Researcher: The target is a viral hydroxyacid dehydrogenase, possibly just one domain of it: MQFSVLKAKAVELDEFFLEMYVGGKRQFIQATVTPGKWEPQITDRHRTQLAEALGGKPHLVIYDRTNERIFAVQPRFVNSIQPLNSVF

The starting nanobody is: QVQLVESGGGLVQAGGSLRLSCAASGSISSAKVLGWYRQAPGKQRELVAAINSVGSIYYADSVKGRFTLSRDNAKNTVYLQMNSLKPEDTAVYYCNVYLSRGYWGQGTQVTVSS

The two are predicted to dock like this:
Amino acid sequence: MQFSVLKAKAVELDEFFLEMYVGGKRQFIQATVTPGKWEPQITDRHRTQLAEALGGKPHLVIYDRTNERIFAVQPRFVNSIQPLNSVF
Amino acid sequence: QVQLVESGGGLVQAGGSLRLSCAASGSISSAKVLGWYRQAPGKQRELVAAINSVGSIYYADSVKGRFTLSRDNAKNTVYLQMNSLKPEDTAVYYCNVYLSRGYWGQGTQVTVSS
């Protein structure tokens, strides 16, 4: 998926399922770009550290609710992004 | 605050069945998403089955046709019926309910022997 498409959809939906394909394994994660009051907040430090670790590769920083971590999603691994109330 | 308590896990032979229950201390009728995850040793937590606010149900490909997710809003309970169990289904199973925030149970161990 293109980064601009992923980012625009993630901002529009706010809360979503990501269908990802990493190492030949299909995964769904529940995530948000705006963590709630009781969730870890995404800071500028997180964004800088993740960007450095990825060496400038395109990515979206999210709170991964499934694994309870702040995570950098690379668009090339994203198959679909769907609202939480999607028809499956 | 909502507390979730899982039950129904245990040791079962391959081909057997188990029914997991997740009792919530408060209403789950307005949940955005609810369902079950599992985590085997040394692996990431994996979504097994989830139902959303419009009643649509997702199943992981590895469990389709064998597992059935259901809910009973009057009892504030979520169920996972697991049939035709395989050794690969061995994991700790966690109930998850997303209301205004996420709630997780303590987990229940499912062990499938060959």

Modeller: All structures and binding changes here are computed predictions, with no measurement to confirm them.

Researcher: Numbering sequentially along each chain, what does S53G in the nanobody's CDR2 do?

Modeller: It is predicted to be harmless but no help, so the start remains our reference. Serine only grazes target N85, and glycine makes no lasting contact. Binder N52 also loses its packing against target F88, apparently at little cost.

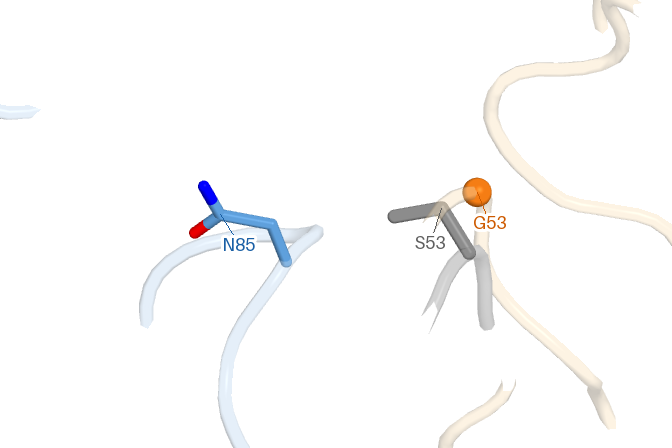
S53G beside target N85, with the old side chain gray, the new one orange and target residues blue. Each close-up shows one of several predicted models, with close polar atoms joined by dashes; the text counts only contacts that most of the models share.

Researcher: And V54T, next door?

Modeller: The modelled interaction is essentially unchanged, and the reference stands. Valine brushes target N85 and S86, while the similarly shaped threonine brushes N85 and V87. Binder A50 and W104 gain packing, but binder S56 loses its hydrogen bond to the backbone of target F88.

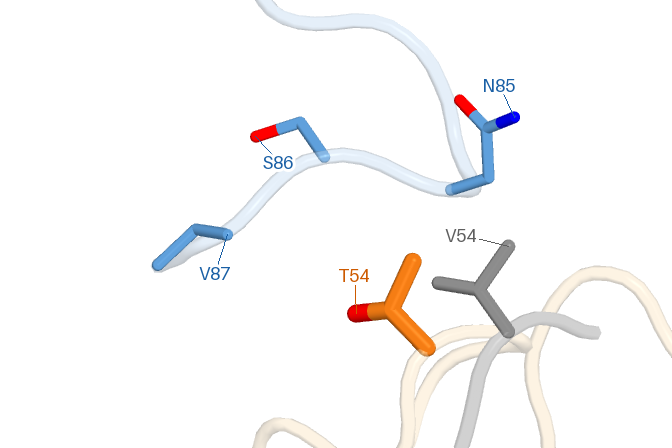
V54T with target N85, S86 and V87.

Researcher: What about a positive charge there, V54R?

Modeller: Predicted binding again stays level, so valine remains. Arginine only skims target N85. Binder A50 and S56 settle against target F88, while binder N52 and S56 lose hydrogen bonds to the target's backbone. These shifts may cancel out.

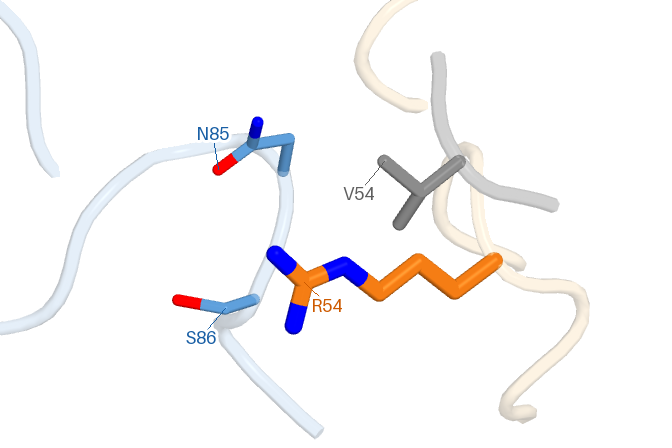
V54R with target N85 and S86.

Researcher: How does Y58R, also in CDR2, fare?

Modeller: It is predicted to strengthen binding greatly, and this design becomes the reference. Tyrosine rests against target F28 and F88. Arginine keeps that packing and adds a hydrogen bond to target Q82. Its long chain and flat guanidinium group can lie against rings while donating hydrogen bonds, which probably suits this patch.

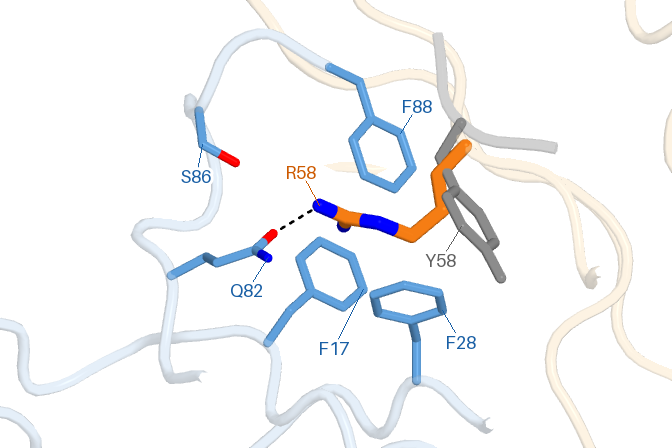
Y58R with target F17, F28, Q82, S86 and F88.

Researcher: What does V33L do in CDR1?

Modeller: The modelled interaction gets stronger, so leucine joins R58 in the reference. Valine lies against target F17 and L84, and leucine against F17 and Q30. Binder Y37 and N96 also gain hydrogen bonds to target Q30. The longer hydrophobic side chain may seat this area better.

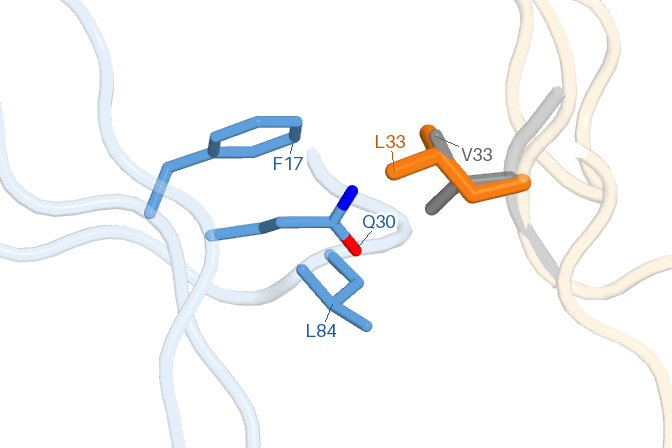
V33L with target F17, Q30 and L84.

Researcher: And R101M in CDR3?

Modeller: That change is predicted to be harmful and is dropped. Both side chains lean on target W38, so the contacts offer no clear cause. One possibility is that arginine's positive charge attracts the tryptophan ring in a way methionine cannot.

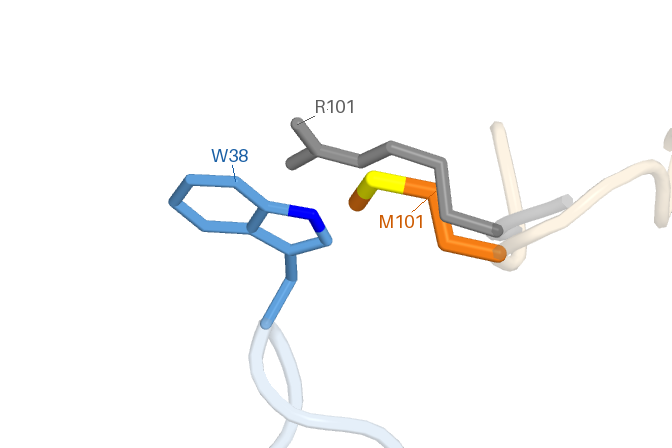
R101M with target W38.

Researcher: What happens with R58K?

Modeller: Lysine is predicted to weaken binding, so arginine stays. Packing against target F28 and F88 survives, but the hydrogen bond to target Q82 goes, and lysine's charge sits near the positive target R26. Arginine's reach and hydrogen bonding seem to matter beyond its charge.

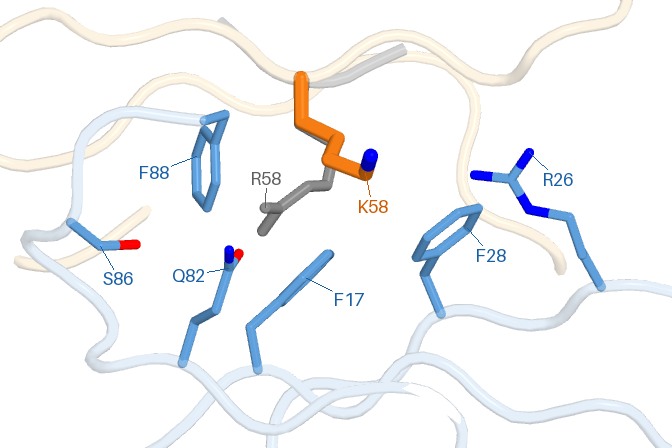
R58K with target F17, R26, F28, Q82, S86 and F88.

Researcher: How about I57D in CDR2?

Modeller: The modelled interaction gets much weaker, and the reference is kept. Either residue makes only glancing contact with target F88, although binder V54 loses its packing against target N85. That hardly explains so large a drop. Isoleucine may help shape CDR2.

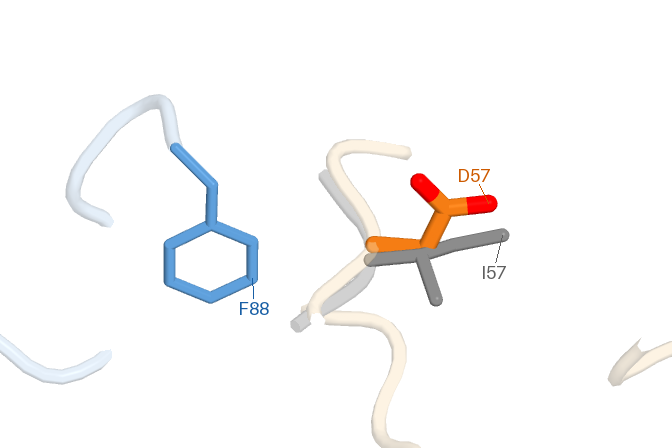
I57D with target F88.

Researcher: What does N52I do in the same loop?

Modeller: It is predicted to be very harmful and is not carried forward. Asparagine hydrogen-bonds to the backbone of target L84 and S86 and rests against N85. Isoleucine's side chain cannot form such bonds and meets target F17 instead. The nanobody shifts, gaining contacts with target V87 and F88, while binder R45 loses hydrogen bonds to target T66 and N67.

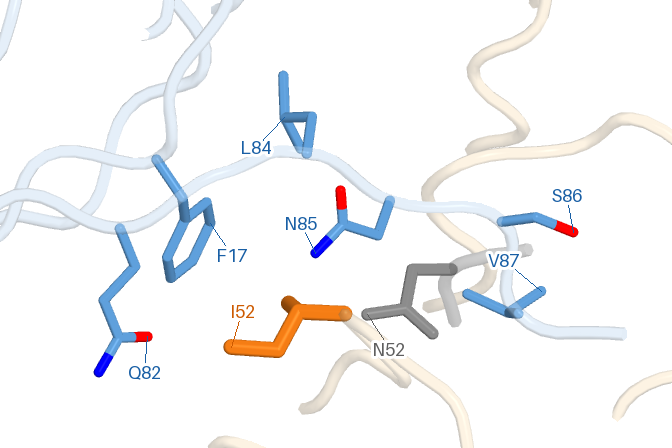
N52I with target F17, Q82, L84, N85, S86 and V87.

Researcher: And a negative charge, V54E?

Modeller: This is predicted to weaken binding sharply, so valine stays. In the current reference it sits against target N85, whereas glutamate merely grazes N85 and V87. Binder N52 loses its hydrogen bond to target L84, and binder R58 its bond to target Q82. Since threonine and arginine were tolerated in the starting design, the negative charge may be what disturbs these neighbours.

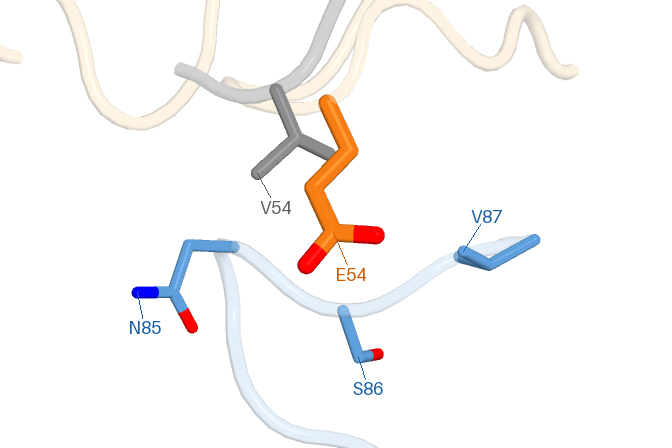
V54E with target N85, S86 and V87.

Researcher: What about an aromatic ring, I57F?

Modeller: The modelled interaction gets weaker, and isoleucine is retained. Contact with target F88 remains marginal, and binder R38 comes near the like-charged target K25. The cause is unclear, but with aspartate also unfavourable, isoleucine's particular shape may matter.

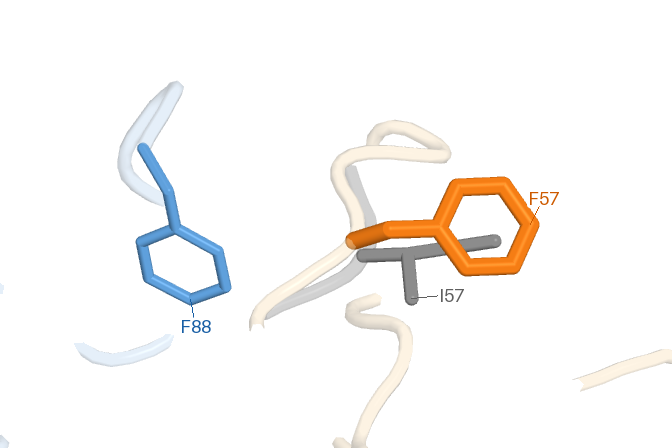
I57F with target F88.

Researcher: How does Y98R in CDR3 turn out?

Modeller: It is predicted to be very helpful, giving a new reference with L33, R58 and R98. Tyrosine hydrogen-bonds to target E15 and R65. Arginine gives up those bonds, keeps the packing against R65 and forms a salt bridge with target E39. That bridge probably outweighs the like charge of R65, as well as the contacts lost between binder L33 and target Q30 and between binder R45 and target T66.

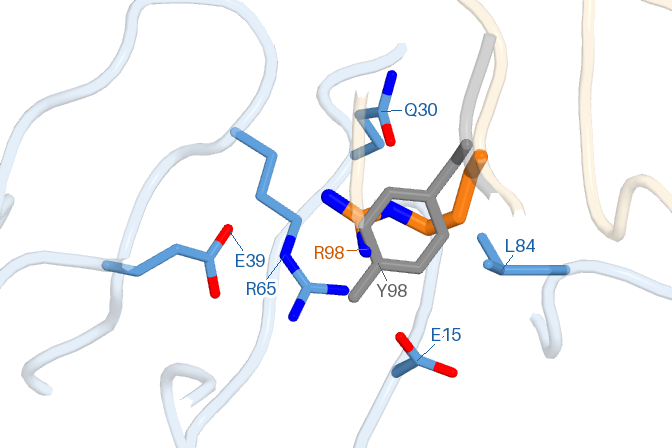
Y98R with target E15, Q30, E39, R65 and L84.

Researcher: And L33Y, back in CDR1?

Modeller: Tyrosine is predicted to weaken binding, so leucine stays. Leucine now rests only against target F17, while tyrosine also reaches Q30 and L84, and binder R45 regains its hydrogen bond to target T66. Those added contacts do not explain the result. Perhaps the ring is too bulky or polar for a site that prefers leucine to valine.

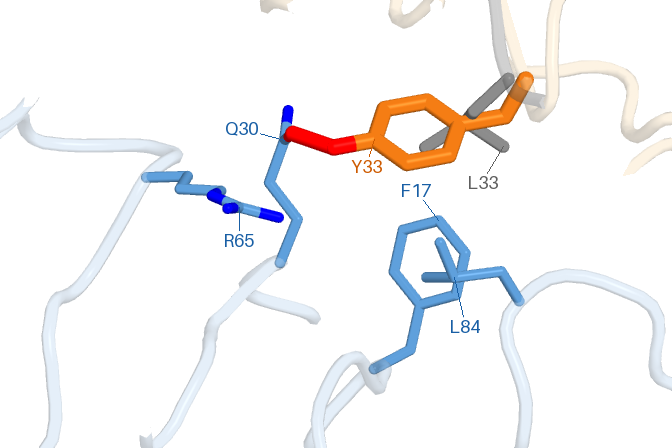
L33Y with target F17, Q30, R65 and L84.

Researcher: What does R98G do?

Modeller: The modelled interaction gets far weaker, and arginine is kept. Glycine has no side chain to pair with target E39 or lie against target R65, and it may loosen CDR3. The nanobody's placement is too uncertain to describe any new contacts.

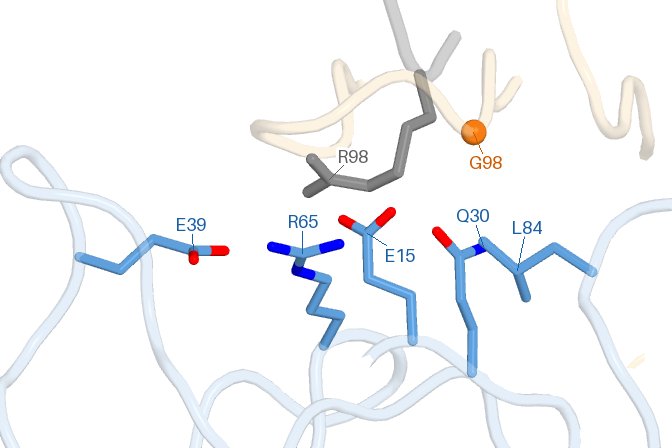
R98G with target E15, Q30, E39, R65 and L84.

Researcher: How does N52Y fare in CDR2?

Modeller: It is predicted to weaken binding greatly and is set aside. Tyrosine contacts target F17 and Q82, and its backbone hydrogen-bonds to that of target N85. However, asparagine's bonds to target L84 and S86 vanish, and binder V54 and S56 lose their hold on target N85 and F88. As with isoleucine, the replacement seems unable to match asparagine's compact polar fit.

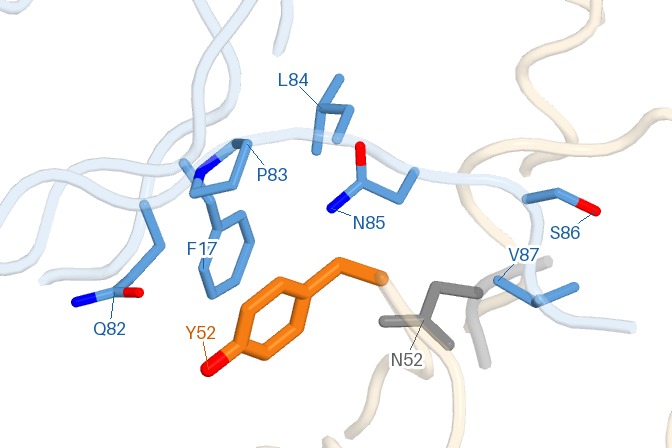
N52Y with target F17, Q82, P83, L84, N85, S86 and V87.

Researcher: And A50G, at the start of CDR2?

Modeller: It is predicted to be harmless, with no gain, so the reference stands. Alanine only brushes target F88, and glycine has no stable contact. Binder L33 gains packing against target L84, while binder N52 loses it against target F88.

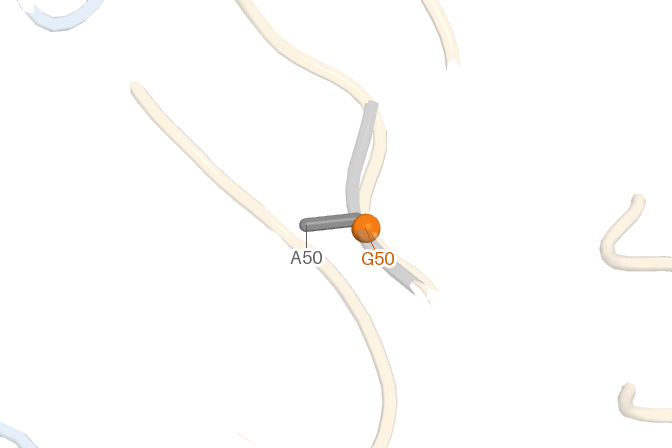
A50G, with no target residue close enough to be drawn.

Researcher: Which design is best overall?

Modeller: The one carrying V33L, Y58R and Y98R. It is predicted to bind much more strongly than the start, with a confidently modelled interface. Its sequence is: QVQLVESGGGLVQAGGSLRLSCAASGSISSAKLLGWYRQAPGKQRELVAAINSVGSIRYADSVKGRFTLSRDNAKNTVYLQMNSLKPEDTAVYYCNVRLSRGYWGQGTQVTVSS

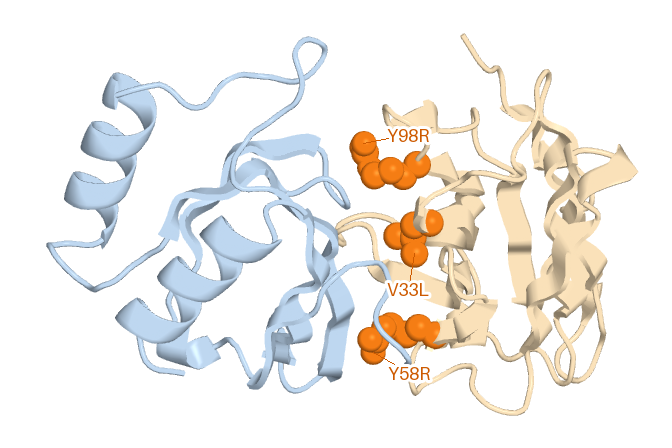
The final complex, with the target pale blue, the binder pale orange and side chains that differ from the start as orange spheres.

Researcher: So what does this target want from a binder?

Modeller: The predictions favor arginine at binder position 58, lying against target F28 and F88 and bonding to Q82, and at 98, pairing with target E39. They favor asparagine at 52 for the backbone of the target's C-terminal loop, a medium-sized aliphatic leucine at 33 against target F17, and arginine at 101 against target W38. Binder K32, R45, E46 and D61 form salt bridges with target E15, E68, K25 and R26 respectively, though their importance is untested.

Binder positions 50 and 53 tolerate glycine, and 54 tolerates threonine or arginine, without predicted gain. The predictions argue against acidic residues at 54 or 57, aromatic rings at 33, 52 or 57, isoleucine at 52, lysine at 58, glycine at 98 and methionine at 101. They also favor keeping binder I57, despite how little it touches the target.